Scientist: The target is a DUF1273 domain-containing protein: MIQYTCCFSGHRSIEEIHLKSLKDNLQNEIISLIQQKMQYFICGGALGFDTLAAQTVIALKKLYSHIHLTLMLPCRDQDKYWKKCDQQVYQAILDQADKIRYISEYYYRGCMHKRNKLLVDSSCYCVCYLTKEKGGTAFTVNYARKKGLNIINLADRLT

The starting design is an 83-residue minibinder: MSRREAYEATSAVDDPISAAKQPIIDVLWDLMQALERAYTEGDEEISRKYLLVQSAYDDVEFAYYGIQQRQEDAEEEVERAEQ

Computed backbone of the complex, before any changes:
Amino acid sequence: MIQYTCCFSGHRSIEEIHLKSLKDNLQNEIISLIQQKMQYFICGGALGFDTLAAQTVIALKKLYSHIHLTLMLPCRDQDKYWKKCDQQVYQAILDQADKIRYISEYYYRGCMHKRNKLLVDSSCYCVCYLTKEKGGTAFTVNYARKKGLNIINLADRLT
Amino acid sequence: MSRREAYEATSAVDDPISAAKQPIIDVLWDLMQALERAYTEGDEEISRKYLLVQSAYDDVEFAYYGIQQRQEDAEEEVERAEQ
């Protein structure tokens, strides 16, 4: 149900000096959204902000057992070429998600774009980490603005 | 102005950008496929190169889809105007 669904979009790298503040702000914002009746949290499963968001939702399920994490993945082998340690973190997230949806069996032209549009089209809130007006995050956040989603950019809250 | 001329005019507005970006997207995609064919399990050098090229491909792809979205929006306006 779109009116109870929040998606995430953010850059694949996070500066170490911002990580603690970002984790805290993300947790507080997700709690605020739960209090506003958000139930469904959907995430692309990429490195960086996506991983942080998925881990935060998984941790909050211990306190809010009714919330739901869905991973919308561009393909089954998204992590094929990632470092082994990142693959292990990714697998742990897959094991703890409530639902996994794959756009495709394999990486193909446009699968990232299709996945990002699906995140937005399924949601009424977008919590993001956008520091540079380029790449998939910038596209996704701009698309969310055009579609009328409520946008919360946690980059605006860093010190 | 015919329906086809209206569509072509919309495409022509974005044509120099699309004309420049499409060959770059195609080469980056082909390079990813070549790296995939050269890859053997555990080859960290090829994996690193693949991820760099994939990142470049994705960045250009997202810019390209922004142009495509404008074309699709314009086509929808033309169809509505003909009703």

Where do they meet?

Colleague: The binder's second and third helices cover three target patches: Lys80 to Trp82, the loop from Tyr107 to Gly110, and a largely helical surface around Met112, His113 and Phe139. Every structure and outcome here is computed, not measured.

Scientist: On binder helix 2, Ile25 grazes target Arg109 and Asp26 forms a salt bridge with it. On helix 3, Leu51 rests against target Tyr81 and Trp82. Does Ile25→Met + Asp26→Gln + Leu51→His reduce the binder's hold?

Colleague: Yes, the predicted hold is greatly reduced, and no reliable pose emerges. Losing a charge pair or putting a polar ring against the aromatics could each contribute.

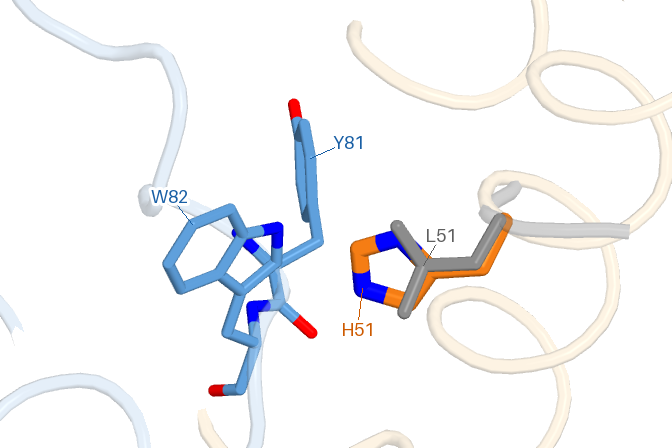
Leu51→His overlaid on the earlier pose near target Tyr81 and Trp82, with the old side chain gray, the new one orange and target residues blue. Only one of the repeated predictions is pictured each time, with dashes for its possible hydrogen bonds; a bond that most other predictions lack is treated as absent in the text.

Scientist: Glu36 on helix 2 pairs with target Lys80. On helix 3, Ser47 meets target Tyr81 and Asp59 brushes target Gly135. Could Glu36→Phe + Ser47→Ile + Asp59→Glu weaken the interaction?

Colleague: Yes, it is expected to weaken sharply, leaving the binder's placement uncertain. The bulkier side chains may crowd the Tyr81 patch.

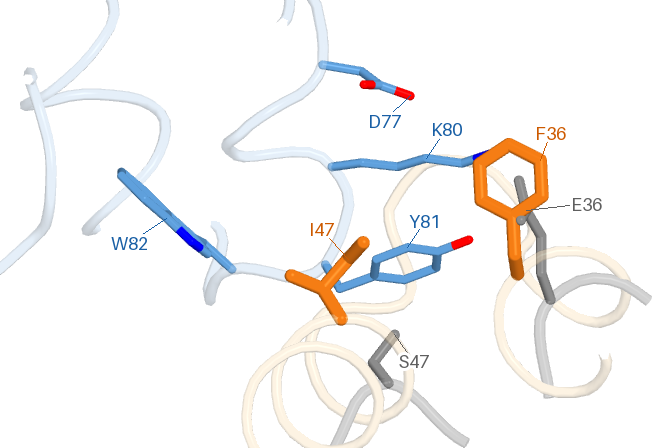
Glu36→Phe + Ser47→Ile overlaid on the earlier pose, near target Lys80, Tyr81 and Trp82.

Scientist: Ile25 skims target Arg109, while Gln54 and Tyr57 on helix 3 lie against target Tyr107 and Arg109, respectively. Is Ile25→Trp + Gln54→Met + Tyr57→Trp worse at binding than the starting design?

Colleague: Yes, far worse in the prediction, with no dependable structure. Two large indole rings may fit this loop poorly, though no mutation is isolated.

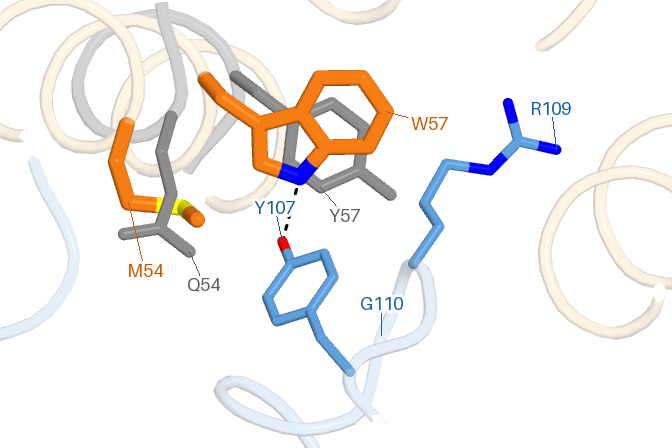
Gln54→Met + Tyr57→Trp with target Tyr107, Arg109 and Gly110.

Scientist: On helix 3, Asp58 hydrogen-bonds to target Tyr107, and Gln69 hardly reaches target Lys117 and Tyr143. Is Asp58→Gln + Gln69→Leu tighter or looser than the start?

Colleague: Much tighter, as modelled, so it becomes the best design so far. Gln58 hydrogen-bonds to target Arg12 and Tyr107 and leans on Met112. Leu69 nestles against target Phe139, Asn142, Tyr143 and Lys146, and binder Glu72 gains a salt bridge to that lysine. Glutamine's longer reach and leucine's nonpolar fit against aromatic rings are plausible reasons, but their shares cannot be separated.

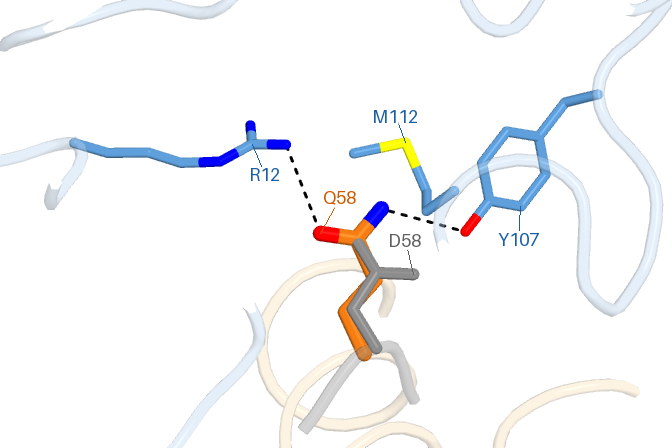
Asp58→Gln with target Arg12, Tyr107 and Met112.

Scientist: In that design, Asp73 on helix 3 forms a salt bridge with target Lys146. Neighboring Ala74 and Ser2 in the opening loop make no lasting contact. Does Ser2→Thr + Asp73→Ile + Ala74→Gly reduce the hold?

Colleague: No, the computed hold is about the same, and the variant is not kept. Ile73 lies against Lys146, perhaps trading charge attraction for contact with lysine's hydrocarbon stem. The other two stay off the interface.

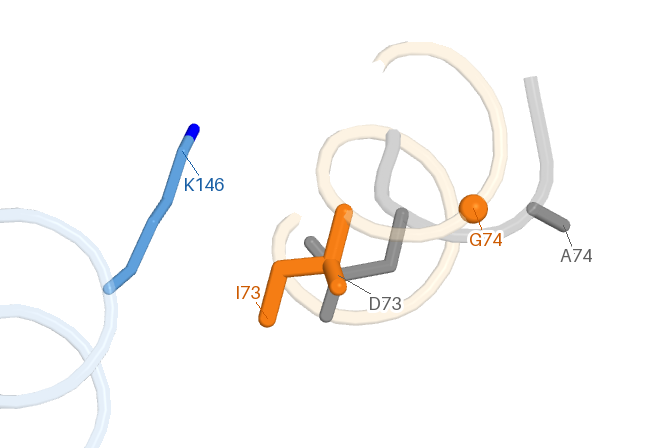
Asp73→Ile + Ala74→Gly with target Lys146.

Scientist: Glu36 now only grazes target Tyr81, and Ser55 on helix 3 has no steady partner. Could Glu36→His + Ser55→Asp weaken the interaction?

Colleague: Unlikely; it is predicted to stay similar, so neither is adopted here. His36 hydrogen-bonds to Tyr81, and Asp55 forms a salt bridge with target Arg12. The contacts don't explain the lack of gain.

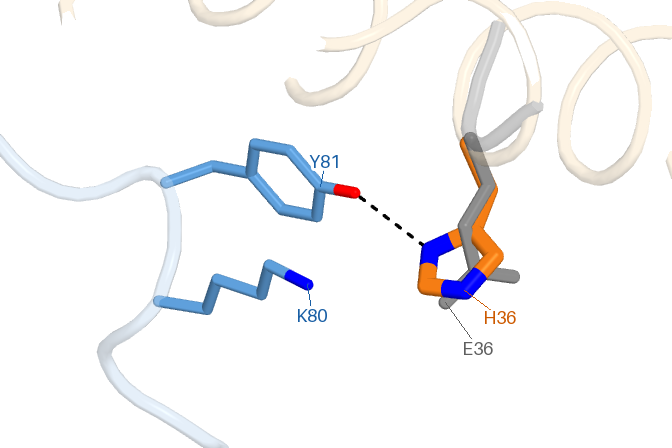
Glu36→His with target Lys80 and Tyr81.

Scientist: Gln58 links target Arg12, Tyr107 and Met112. A helical turn along, Phe62 sits among target Met112, His113, Gly135, Gly136 and Phe139. Is Gln58→Asp + Phe62→Thr worse than the best design so far?

Colleague: Yes, predicted binding is far worse, with no credible pose. Aspartate shortens the reach at 58, and threonine probably cannot cover the surface that the phenyl ring does.

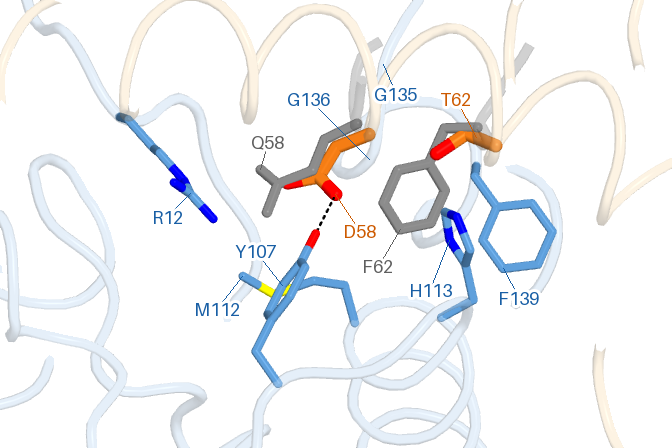
Gln58→Asp + Phe62→Thr with target Arg12, Tyr107, Met112, His113 and Phe139.

Scientist: Arg3 on helix 1 has no stable target contact, Ser47 touches target Tyr81, and Asp73 pairs with target Lys146. Is Arg3→Leu + Ser47→Ala + Asp73→Ile tighter or looser?

Colleague: Much looser by prediction, and its position is unresolved. Ile73 is tolerated in the earlier variant, and the contacts offer no clear explanation for so large a drop.

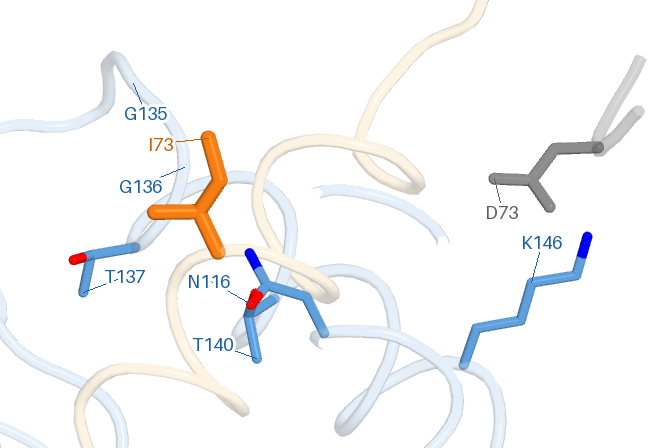
Asp73→Ile overlaid on the earlier pose, with target residues including Asn116, Thr140 and Lys146.

Scientist: On helix 3, Ile46 has no regular partner, while Tyr65 lies against target His113 and Phe139. Does Ile46→Leu + Tyr65→Phe reduce the hold?

Colleague: Yes, the modelled hold is reduced. Phe65 keeps the same partners and Leu46 gains none, so contacts don't account for it. The missing hydroxyl or altered packing within the binder might matter.

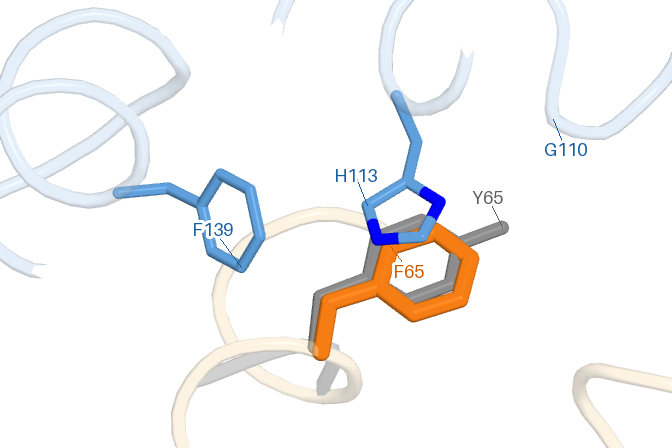
Tyr65→Phe with target Gly110, His113 and Phe139.

Scientist: Tyr39, in the loop between binder helices 2 and 3, rests on target Lys80 and Tyr81, and Ser47 also meets Tyr81. Could Tyr39→Glu + Ser47→Trp weaken the interaction?

Colleague: Yes, a large weakening is predicted, without a trustworthy pose. Glutamate gives up aromatic packing, and tryptophan may be too big for serine's space.

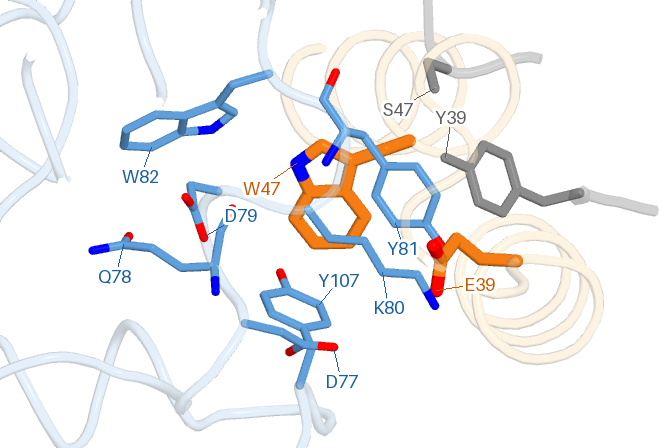
Tyr39→Glu + Ser47→Trp overlaid on the earlier pose, near target Lys80, Tyr81 and Trp82.

Scientist: Trp29 on helix 2 spans target Tyr107, Tyr108 and Arg109. Binder Tyr39 covers target Lys80 and Tyr81, and Tyr50 on helix 3 also contacts Tyr81. Is Trp29→Val + Tyr39→Met + Tyr50→Trp worse at binding?

Colleague: Yes, far worse as computed, with no settled arrangement. Removing two aromatic side chains and enlarging another probably spoils the fit at both patches.

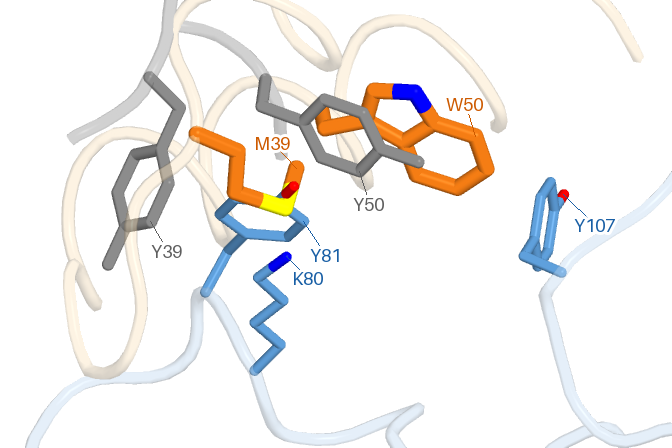
Tyr39→Met + Tyr50→Trp overlaid on the earlier pose, with target Lys80, Tyr81 and Tyr107.

Scientist: Ser47 sits against target Tyr81, and Gln54 against target Tyr107. Relative to the best design so far, is Ser47→Ala + Gln54→Arg tighter or looser?

Colleague: Far looser, according to the prediction, and it cannot be placed reliably. Arg54 might bring unwelcome bulk and positive charge near target Arg12, though its effect is not isolated.

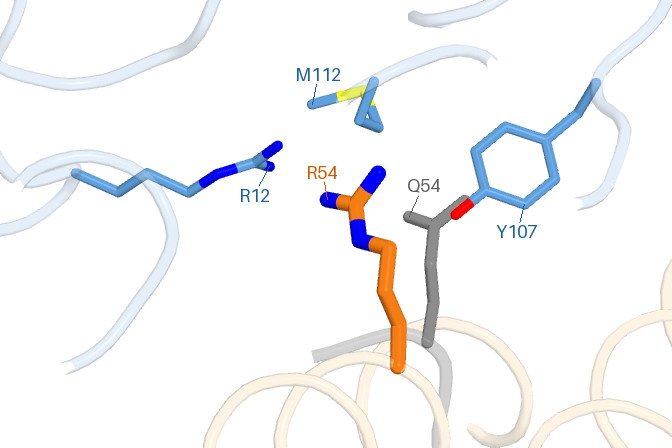
Gln54→Arg overlaid on the earlier pose, with target Arg12, Tyr107 and Met112.

Scientist: Asp59 brushes target Gly135, Leu69 contacts target Phe139, Asn142, Tyr143 and Lys146, and binder Glu72 pairs with that lysine. Does Asp59→Ser + Leu69→Met + Glu72→Gln reduce the hold?

Colleague: Yes, the expected hold falls steeply, with no convincing pose. Neutral glutamine cannot keep the salt bridge, and flexible methionine may fit less snugly than leucine.

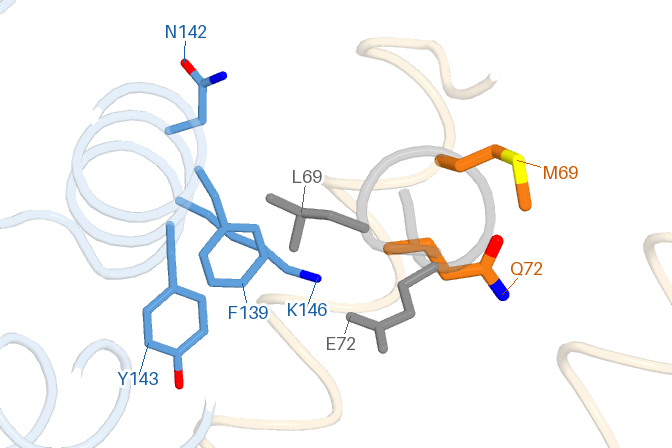
Leu69→Met + Glu72→Gln overlaid on the earlier pose, with target Phe139, Asn142, Tyr143 and Lys146.

Scientist: Leu51 touches target Tyr81 and Trp82, while binder Phe62 occupies the surface around target Met112 and Phe139. Could Leu51→Pro + Phe62→Val weaken the interaction?

Colleague: Yes, it is predicted to weaken greatly, and the complex is uncertain. Proline tends to disrupt helices, and valine, like threonine, may be too small at 62.

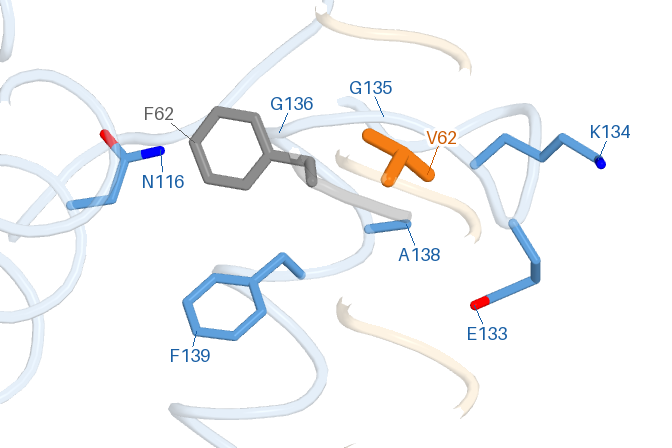
Phe62→Val overlaid on the earlier pose, near target Gly135, Gly136 and Phe139.

Scientist: Glu36 skims target Tyr81, Leu51 meets target Tyr81 and Trp82, and Leu69 lies by target Phe139 and Tyr143. Is Glu36→Leu + Leu51→Phe + Leu69→Tyr worse at binding?

Colleague: Yes, modelled binding is much worse, with no dependable pose. Aromatic target patches don't necessarily welcome more rings, and these may overfill spaces that suit leucine.

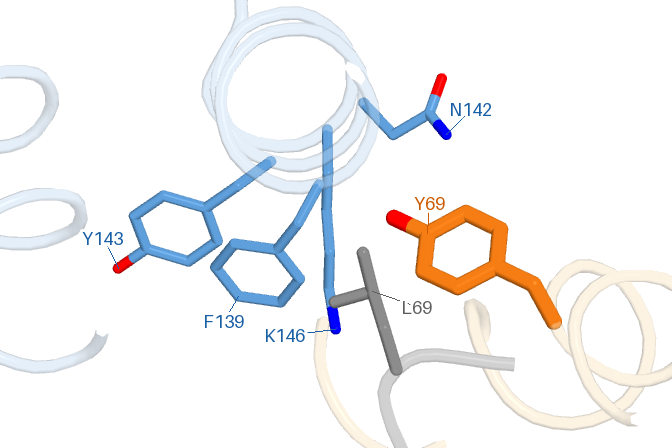
Leu69→Tyr overlaid on the earlier pose, with target Phe139, Asn142, Tyr143 and Lys146.

Scientist: Glu36 grazes target Tyr81, Ser47 rests against it, and Asp73 pairs with target Lys146. Is Glu36→His + Ser47→Ala + Asp73→Ile tighter or looser than the best design so far?

Colleague: Tighter in the prediction, so all three are kept. His36 hydrogen-bonds to Tyr81, Ala47 sits against that ring, and Ile73 lies along Lys146. A polar bond plus modest nonpolar packing may explain the gain. Yet each mutation also appears in variants that bring no improvement. Ala47 and Ile73 together fare far worse with Arg3→Leu in place of Glu36→His, so context matters.

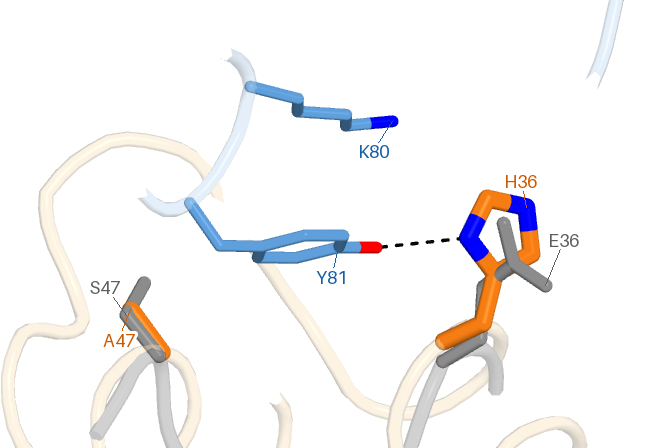
Glu36→His + Ser47→Ala with target Lys80 and Tyr81.

Scientist: Which design is best overall?

Colleague: The one carrying Glu36→His + Ser47→Ala + Asp58→Gln + Gln69→Leu + Asp73→Ile. It is predicted to bind far better than the start, with a confidently modelled interface.

Its sequence is: MSRREAYEATSAVDDPISAAKQPIIDVLWDLMQALHRAYTEGDEEIARKYLLVQSAYQDVEFAYYGIQLRQEIAEEEVERAEQ

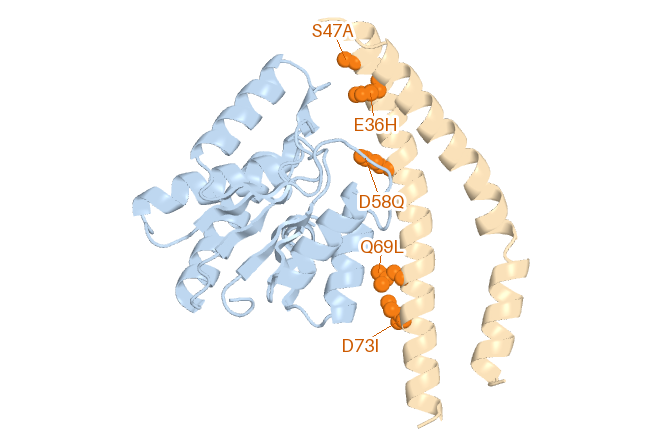
The final complex, with the target pale blue, the binder pale orange and side chains that differ from the start as orange spheres.

Scientist: What does this target want from a binder?

Colleague: The predictions favor closely fitted nonpolar packing edged with polar partners, though grouped mutations make each preference an inference. The largest gain comes with binder Gln58, reaching target Arg12 and Tyr107, together with binder Leu69, against target Phe139 and Tyr143. Between them, the binder's aromatic Phe62 and Tyr65 cover target His113 and Phe139.

Around target Tyr81, the favored binder has a hydrogen-bonding histidine at 36, a small residue at 47, tyrosines at 39 and 50, and leucine at 51. The target's Tyr107 loop suits broad Trp29, neutral Gln54 and Tyr57, with acidic Asp26 facing target Arg109. Target Lys146 takes salt bridges from binder Glu72 and Glu76, plus packing from Ile73.

The predictions disfavor variants that shrink the binder's rings at 29, 39 or 62, add bulk at 47, 51 or 69, neutralize 26 or 72, place a positive charge at 54, or put proline inside helix 3.